Client: What surface of the target does this antibody Fv cover?

Consultant: It covers a patch of helices and neighbouring loops on a DUF305 domain-containing protein from Comamonadaceae. All structures and binding effects here are predicted, not measured.

Client: Here are the sequences, numbered sequentially along each chain rather than by an antibody scheme.

Target: MSGAGMDMKGMDMKGMMKDNNDKMSSMQMTGNVDVDFAMMMRIHHLGAIDMAQAELKDGKAPEMRKMAQNIIAAQKKEIAQLDKFLAKNGHPVDKMSK

Starting Fv: VH: QVQLQESGPGLVKPSETLSLTCTVSGFVISLSSWHWVRQAPGKGLEWLGVIQLSVLAIYNTPFTSRLTISVDTSKNQFSLKLSSVTAADTAVYYCARPRGYSLDHWGQGTLVTVSS VL: EIVLTQSPDFQSVTPKEKVTITCRASQSVSNYLHWYQQKPDQSPKLLIKHASTLESGIPSRFSGSGSGTDFTLTINSLEAEDAATYYCQNGQILPSTFGQGTKLEIK

Predicted structure:
């Protein structure tokens, strides 16, 4: 396995969990429960979407693949709601798209 | 591995905007939070603000009207703008990265002098 | 805002002495209190995280203790290279804050 295959680091579920934990541990609480909830839940949902996408790439069980599809759809909707709340109730970041 | 480097003008005139950039290497900027801290000559450390996961900026209370922190993910950089500067804003400015809730990676710092 | 007050502001010390620096928070920070060392013309360096956990590569003569509002940094058997300014930091809640610093000089 090691040294013979393709680089699967982005698709490794352990690596995805570590990345998600790193994101959570890099932030500090604001003390506003609603803002803190929104930030933490957003991180959780993004991680769950990444894991569900890995299931759709390599998973074989139909019932797990269906669950993964449903997770992606539902949690993308919730992320949009969380982002709307954060934009209204935080200091929005000015991202320079080019 | 992870390295942070501050850059920008070392001299800024009073009433103008102080602008600095922190270039991050060895880590993807959207996967962490990033802090600005400053230190006036002979004085202690003063926390300015943080940009959390490229989504939410939080500023120290005295700076909320003058400070903006922004991110350019395509250049892996984050920036600080401090408007309406005075001599009191003369300081060494540091960017820093948290790990495990503490600031374990710091840039070298860059001195900015506010003077006529 | 959480105010951190360090004591003393300055101490002149002799090598091999035990040195104690305190940090008092205006409200509880649980164990999210971090200590930094800063030598002249250098960036701060993390020494102790979460009140008592020694950062990798830091000599064992450094230790930290406390929780809530009262914290202590201890240097057992001071070495000349420990001459520096030491800062505590609130890592629990934003906006973050630093103590005013404690400068140690060698006699």
């Amino acid at each position: 396995m090691s040294g013979a295959g393709m680089d699967m680091k982005g698709m490794d579920m352990k690596g995805m969990m570590k990345d998600n934990n790193d994101k959570m541990s890099s932030m500090q609480m604001t003390g506003n429960v609603d803002v803190d909830f929104a930030m933490m839940m957003r991180i959780h949902h993004l991680g769950a979407i990444d894991m569900a996408q890995a299931e759709l790439k390599d998973g074989k069980a139909p019932e797990m693949r269906k669950m993964a599809q449903n997770i992606i759809a539902a949690q993308k909707k919730e992320i949009a709601q969380l982002d709307k709340f954060l934009a209204k109730n935080g200091h929005p970041v000015d991202k320079m798209s080019k | 591995q992870v390295q942070l480097q501050e850059s920008g003008p070392g001299l800024v005139k009073p009433s103008e905007t102080l602008s600095l950039t922190c270039t991050v290497s060895g880590f993807v900027i959207s996967l962490s939070s990033w802090h600005w801290v400053r230190q006036a000559p002979g004085k202690g450390l003063e926390w300015l603000g943080v940009i959390q996961l490229s989504v939410l900026a939080i500023y120290n209370t005295p700076f909320t009207s003058r400070l903006t922190i922004s991110v350019d993910t395509s250049k892996n950089q984050f920036s600080l703008k401090l408007s309406s500067v005075t001599a009191a804003d003369t300081a060494v400015y540091y960017c820093a990265r948290p790990r495990g809730y503490s600031l374990d990676h710091w840039g070298q710092g860059t001195l900015v002098t506010v003077s006529s | 805002e959480i105010v951190l007050t360090q004591s003393p502001d300055f101490q002149s010390v002799t090598p091999k002495e035990k040195v104690t620096i305190t940090c008092r928070a205006s409200q509880s920070v649980s164990n999210y209190l971090h200590w930094y060392q800063q030598k002249p013309d250098q960036s701060p360096k993390l020494l102790i995280k979460h009140a008592s956990t020694l950062e990798s590569g830091i000599p064992s003569r450094f230790s930290g203790s406390g929780s809530g509002t009262d914290f202590t940094l201890t240097i057992n058997s001071l070495e000349a290279e420990d001459a520096a300014t030491y800062y505590c930091q609130n890592g629990q809640i934003l906006p973050s804050t630093f103590g005013q610093g404690t400068k140690l000089e060698i006699k």

What happens in the first round, with heavy-chain Val55Trp and Ala57Leu?

Consultant: Predicted affinity falls, so the start remains the running best. Both substitutions add bulk to CDR-H2, but neither design docks reliably enough for contacts to explain the result.

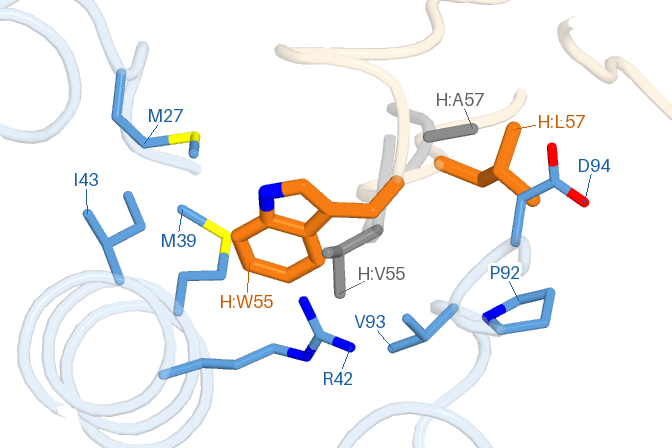
Heavy-chain Val55Trp and Ala57Leu, old side chains in gray and new in orange, with target residues including Met39, Arg42 and Val93 in blue. Each close-up shows one of several predicted models, with close polar atoms joined by dashes; a bond that most other predictions lack is treated as absent in the text.

Client: What about heavy-chain Leu31Glu with light-chain Gln92Tyr?

Consultant: Predicted affinity rises, and both are carried forward. The Fv now has a credible pose, in which Glu31 of CDR-H1 rests against target Lys23, though near the like charge of target Asp19. Tyr92 of CDR-L3 only grazes target Gln28 and Met29. An acid plausibly suits the lysine better than leucine does, but either substitution could be responsible.

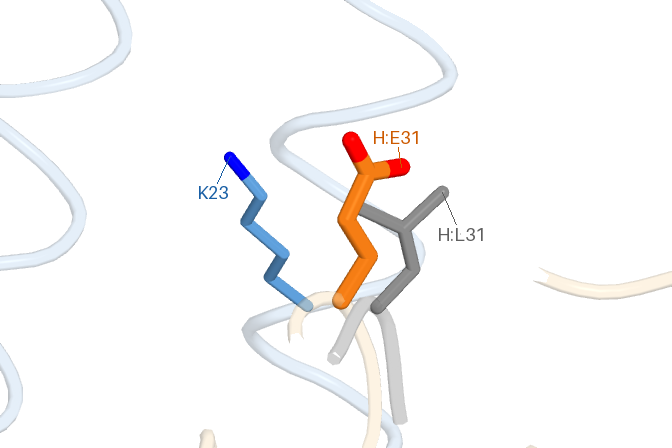
Heavy-chain Leu31Glu with target Lys23.

Client: And heavy-chain Leu53Phe with light-chain Ile93Leu?

Consultant: This pair becomes the running best as predicted affinity rises. In CDR-H2, Phe53 meets target Lys23, Met39 and Ile43 as leucine does, perhaps filling that largely nonpolar patch better. Light-chain Leu93 keeps target Met29, leaves Gly31 and gains a backbone hydrogen bond to Gln28. Elsewhere, heavy-chain Glu31 forms a salt bridge with target Lys23. The credit cannot be divided.

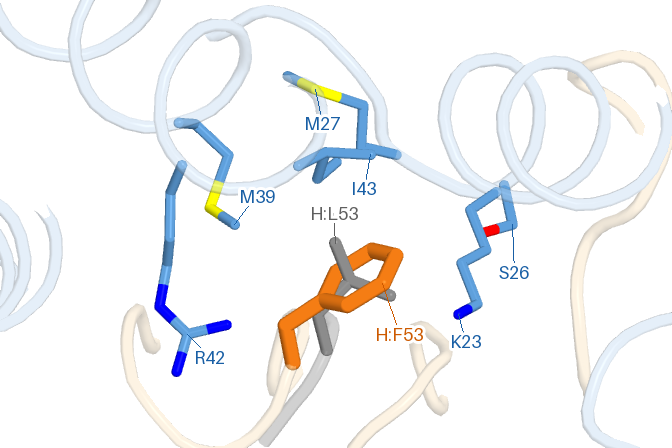
Heavy-chain Leu53Phe with target Lys23, Met39 and Ile43.

Client: How does heavy-chain Val55Tyr fare?

Consultant: Predicted affinity falls sharply. Valine nestles against target Met39, Arg42 and Asp83, whereas the tyrosine variant has no dependable pose. The site probably lacks room for a ring, which also fits the tryptophan round.

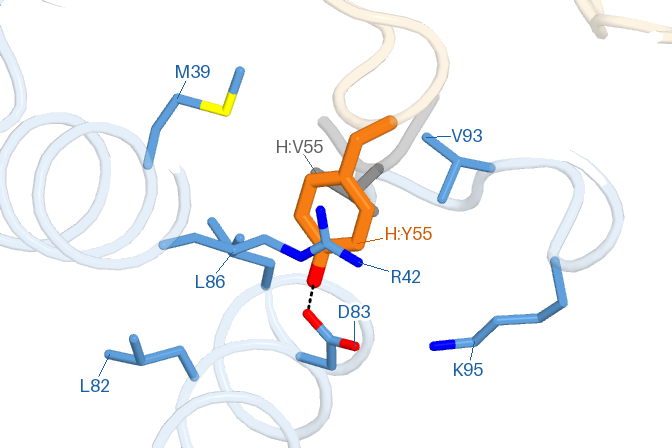
Heavy-chain Val55Tyr with target Met39, Arg42 and Asp83.

Client: What of heavy-chain Val55His with light-chain Tyr92Gln?

Consultant: There is a large fall in predicted affinity, and the pose becomes uncertain. Histidine puts a polar ring in valine's place, while glutamine replaces a tyrosine that only brushes the target. I suspect the heavy-chain change, though this round does not isolate it.

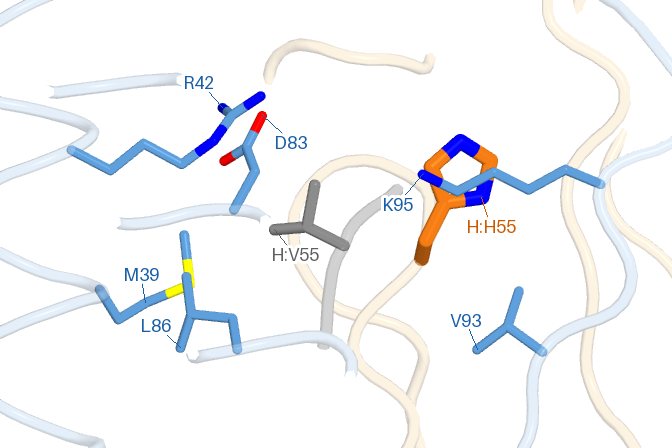
Heavy-chain Val55His, laid onto the earlier design's pose, with target Met39, Arg42 and Asp83.

Client: Next comes heavy-chain Pro98Glu with light-chain Ser96Asn.

Consultant: Predicted affinity falls steeply. Pro98 in CDR-H3 lies against target Ser26, and light-chain Ser96 skims target Gln28. Both replacements hydrogen-bond to Gln28, but the pose shifts, and heavy-chain Glu31, Ser33 and Ile51 lose contacts with target Lys23, Ser26 and Val93, respectively. The new bonds apparently fail to make up for that.

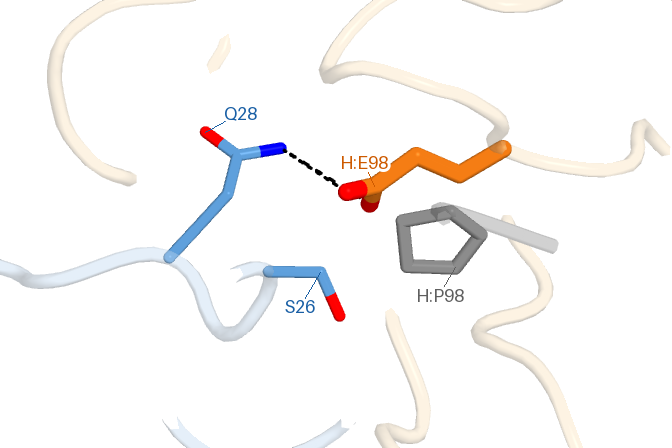
Heavy-chain Pro98Glu with target Ser26 and Gln28.

Client: And heavy-chain Pro98Ala with light-chain Leu93Arg?

Consultant: Predicted affinity holds about level, so neither is kept. Alanine preserves the contact with target Ser26 and adds a backbone hydrogen bond to it. Arginine trades target Gln28 and Met29 for Thr30 and Gly31. Both may be tolerated, or their effects may cancel.

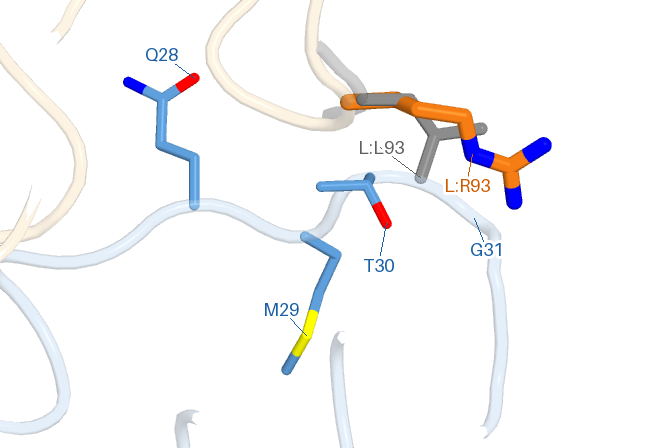
Light-chain Leu93Arg with target Gln28, Met29, Thr30 and Gly31.

Client: What do heavy-chain Phe27Tyr and Arg99Asn do?

Consultant: They leave predicted affinity essentially unchanged, and the running best stands. Either ring in CDR-H1 lies against target Ala4 and Gly5. In CDR-H3, asparagine gives up arginine's salt bridge with target Asp22 but also removes a positive charge near target Lys18, possibly an even trade.

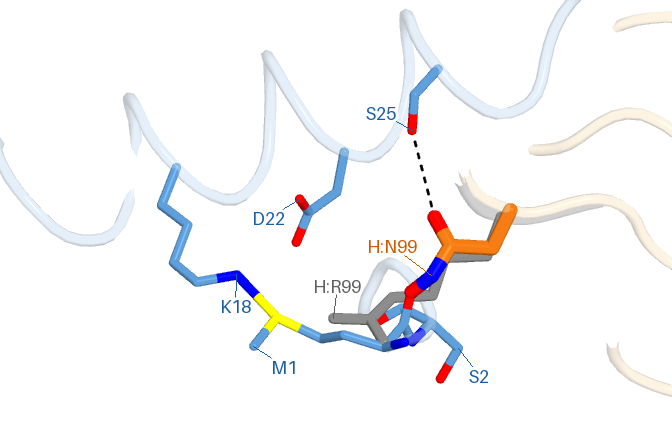
Heavy-chain Arg99Asn with target Lys18, Asp22 and Ser25.

Client: How about heavy-chain Ser33His and Phe53Ile?

Consultant: Predicted affinity falls a long way. Histidine in CDR-H1 keeps serine's hydrogen bond to the target Ser26 backbone and adds contacts with Ser26 and Met27, while isoleucine loses the ring's contact with target Met39. The Fv moves, breaking the salt bridge to target Lys23. Crowding by histidine or poorer filling by isoleucine could be the cause.

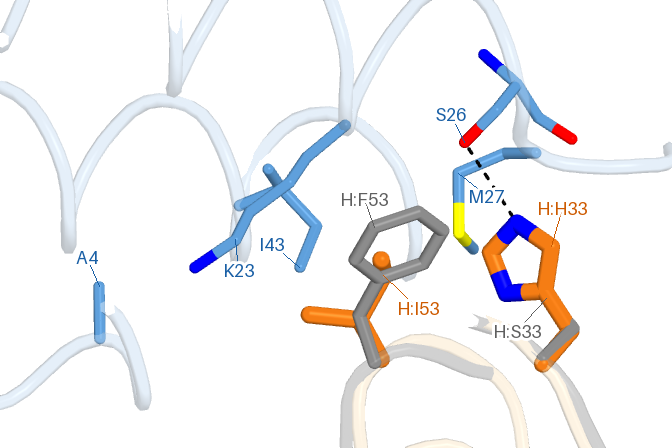
Heavy-chain Ser33His and Phe53Ile, the old binder laid onto the new pose, with target Lys23, Ser26, Met27 and Ile43.

Client: What follows from heavy-chain Ala57Leu and Pro98His?

Consultant: A fall in predicted affinity. Leucine still touches target His91 but lacks alanine's backbone-to-backbone hydrogen bond with it, and nearby CDR-H2 residues lose target Leu86, Val93 and Lys95. Histidine adds hydrogen bonds to target Ser26 and Gln28, seemingly too little to offset the loosened CDR-H2.

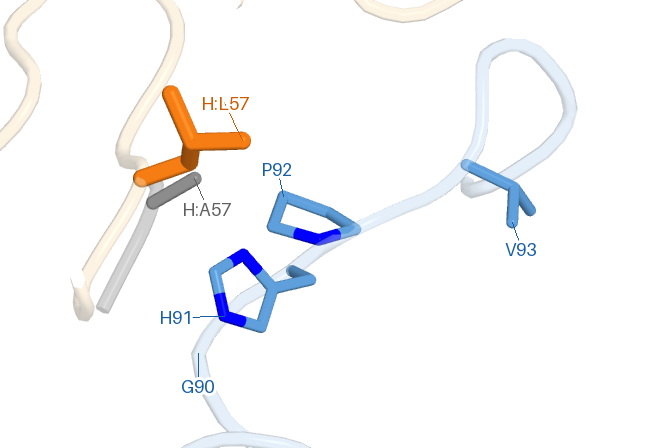
Heavy-chain Ala57Leu with target Gly90, His91, Pro92 and Val93.

Client: And heavy-chain Leu56Met with Pro98Gln?

Consultant: Here predicted affinity falls heavily. Leu56 in CDR-H2 sits against the hydrophobic target residues Val35, Met39 and Leu86; methionine drops Val35 and reaches Met27 and Arg42. Glutamine scarcely meets target Ser26 and Gln28. The pose shifts and CDR-H1 loses its bonds to target Lys23 and Ser26, a disturbance that could come from either substitution.

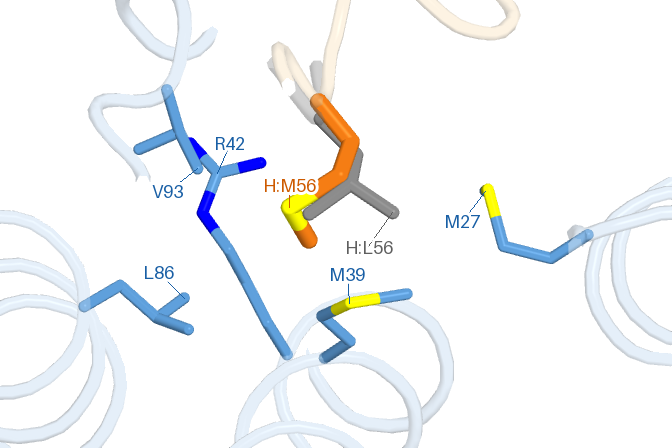
Heavy-chain Leu56Met, the old binder laid onto the new pose, with target Met27, Met39, Arg42 and Leu86.

Client: What about heavy-chain Glu31Tyr and Gln52Ile?

Consultant: Predicted affinity falls far below that of the running best. Tyrosine lies against target Gly5, abandoning the salt bridge with Lys23. Isoleucine in CDR-H2 keeps target Met27 and adds Met39, but its side chain cannot make glutamine's hydrogen bond to the Gln28 backbone. Extra nonpolar contact seems a poor replacement for these polar links.

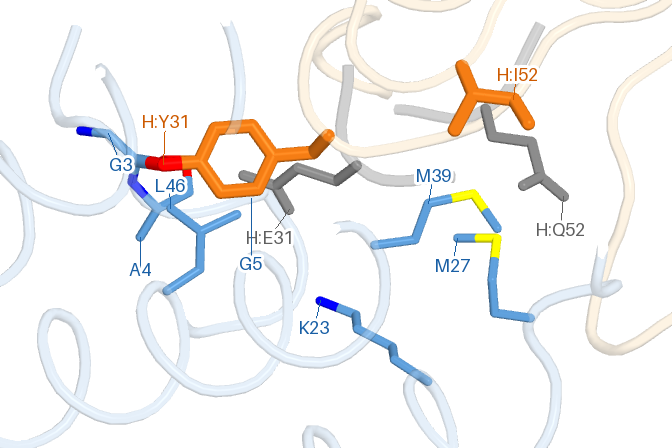
Heavy-chain Glu31Tyr and Gln52Ile with target Gly5, Lys23, Met27 and Met39.

Client: How does the round with heavy-chain Ile58Val and Ser102Ala go?

Consultant: Predicted affinity falls. Shortening Ile58 in CDR-H2 leaves only a faint touch on target Thr30, and heavy-chain Leu56 loses target Leu86. Position 102 in CDR-H3 has no consistent target contact either way, so lost packing is the likelier cause, although an indirect effect is possible.

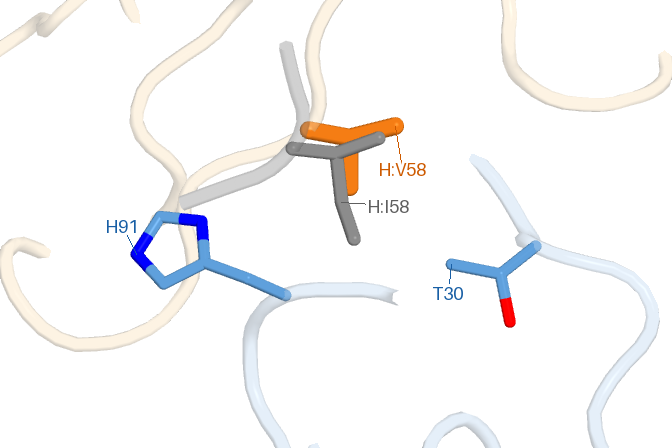
Heavy-chain Ile58Val with target Thr30 and His91.

Client: And heavy-chain Gln52Val with Arg99Ser?

Consultant: With these, too, predicted affinity falls. Neither new residue engages the target steadily, so glutamine's contacts with target Met27 and Gln28 disappear along with arginine's salt bridge to Asp22. Since the earlier pair that removes this arginine comes out level, losing glutamine probably matters more.

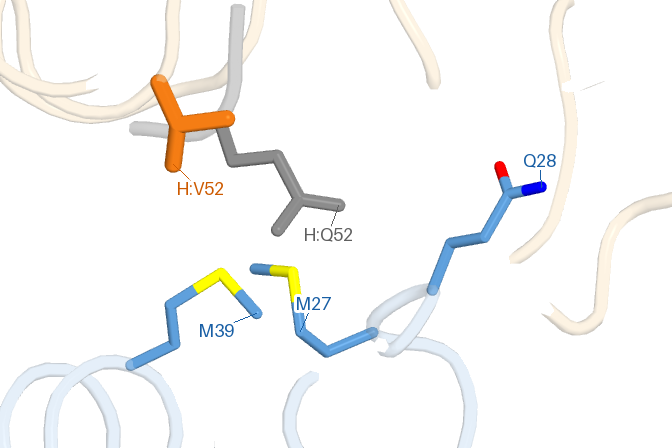
Heavy-chain Gln52Val with target Met27, Gln28 and Met39.

Client: What does heavy-chain Pro98Leu do?

Consultant: Predicted affinity rises, making this the running best. Where proline meets only target Ser26, leucine spans Ser26, Met27 and Gln28. Heavy-chain Ser33 gains a backbone-to-backbone hydrogen bond with target Ser26, and heavy-chain Arg99 is no longer close to target Lys18. A longer nonpolar side chain appears to suit this spot. That fits the level result with alanine and the falls with glutamate, histidine and glutamine, although each of those has a partner substitution.

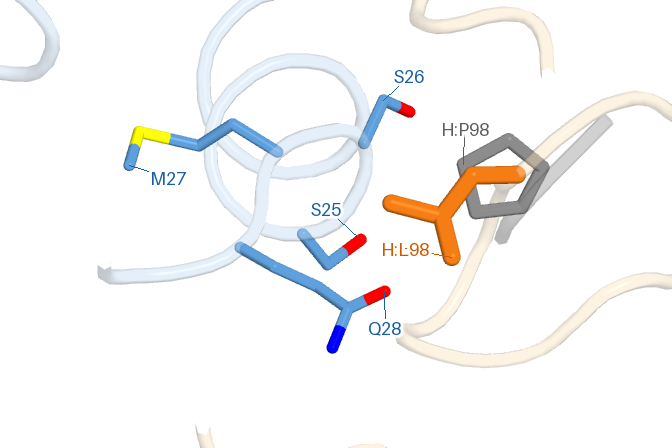
Heavy-chain Pro98Leu with target Ser25, Ser26, Met27 and Gln28.

Client: How about heavy-chain Ser32Ala?

Consultant: Predicted affinity hardly moves, and serine stays. Either residue at this CDR-H1 position just brushes target Ser26, suggesting that the hydroxyl contributes little.

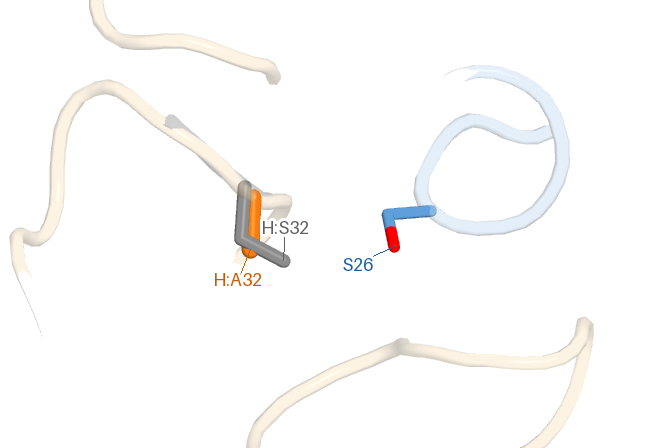
Heavy-chain Ser32Ala with target Ser26.

Client: And heavy-chain Tyr101Ser with light-chain Leu94Ile?

Consultant: Predicted affinity falls. In CDR-H3, serine retains the backbone hydrogen bond with target Ser25 but loses the ring's packing there, and heavy-chain Ser33 loses its backbone pairing with target Ser26. In CDR-L3, isoleucine reproduces leucine's contacts with target Gln28, Met29 and Thr30. That points tentatively to the missing ring.

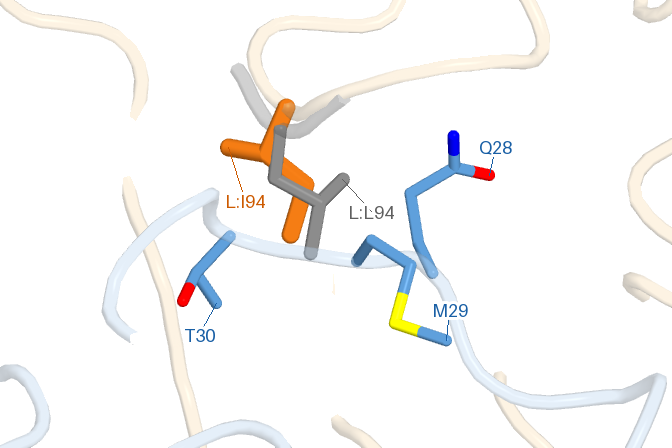
Light-chain Leu94Ile with target Gln28, Met29 and Thr30.

Client: Which design comes out best overall?

Consultant: The one carrying heavy-chain Leu31Glu, Leu53Phe and Pro98Leu with light-chain Gln92Tyr and Ile93Leu. Its predicted affinity is far above that of the start, and its interface is modelled with moderate confidence.

Its sequence is: VH: QVQLQESGPGLVKPSETLSLTCTVSGFVISESSWHWVRQAPGKGLEWLGVIQFSVLAIYNTPFTSRLTISVDTSKNQFSLKLSSVTAADTAVYYCARLRGYSLDHWGQGTLVTVSS VL: EIVLTQSPDFQSVTPKEKVTITCRASQSVSNYLHWYQQKPDQSPKLLIKHASTLESGIPSRFSGSGSGTDFTLTINSLEAEDAATYYCQNGYLLPSTFGQGTKLEIK

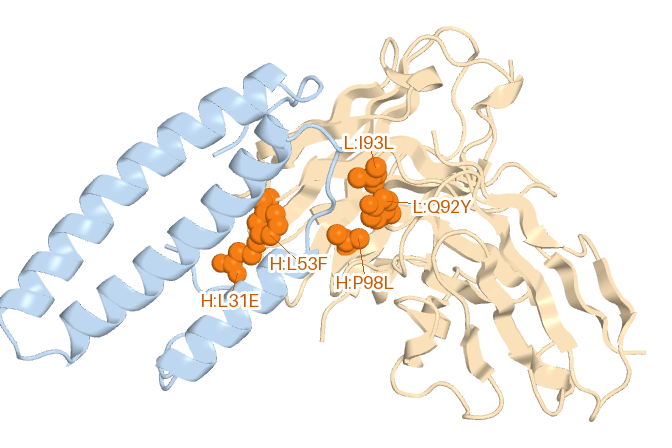
The whole final complex, with the target pale blue, the binder pale orange and side chains that differ from the start as orange spheres.

Client: So what does this target want from a binder?

Consultant: The predictions favor a closely fitted, mostly hydrophobic CDR-H2. That means an aromatic ring at heavy-chain 53, compact valine at 55 and leucine at 56, all around target Met39, with small Ala57 against target His91 and Ile58 reaching target Thr30.

Along target Ser25 to Thr30, they favor nonpolar packing from heavy-chain Leu98 and probably Tyr101, alongside light-chain Leu94, with heavy-chain Ser33 and Gln52 hydrogen-bonding to the target backbone. An acid at heavy-chain 31 appears to suit target Lys23.

They disfavor rings at heavy-chain 55 and, less certainly because the substitutions come in pairs, added bulk at 33 or 57, nonpolar residues at 52 and polar ones at 98. New hydrogen bonds seem to offer little when established contacts are lost along the way.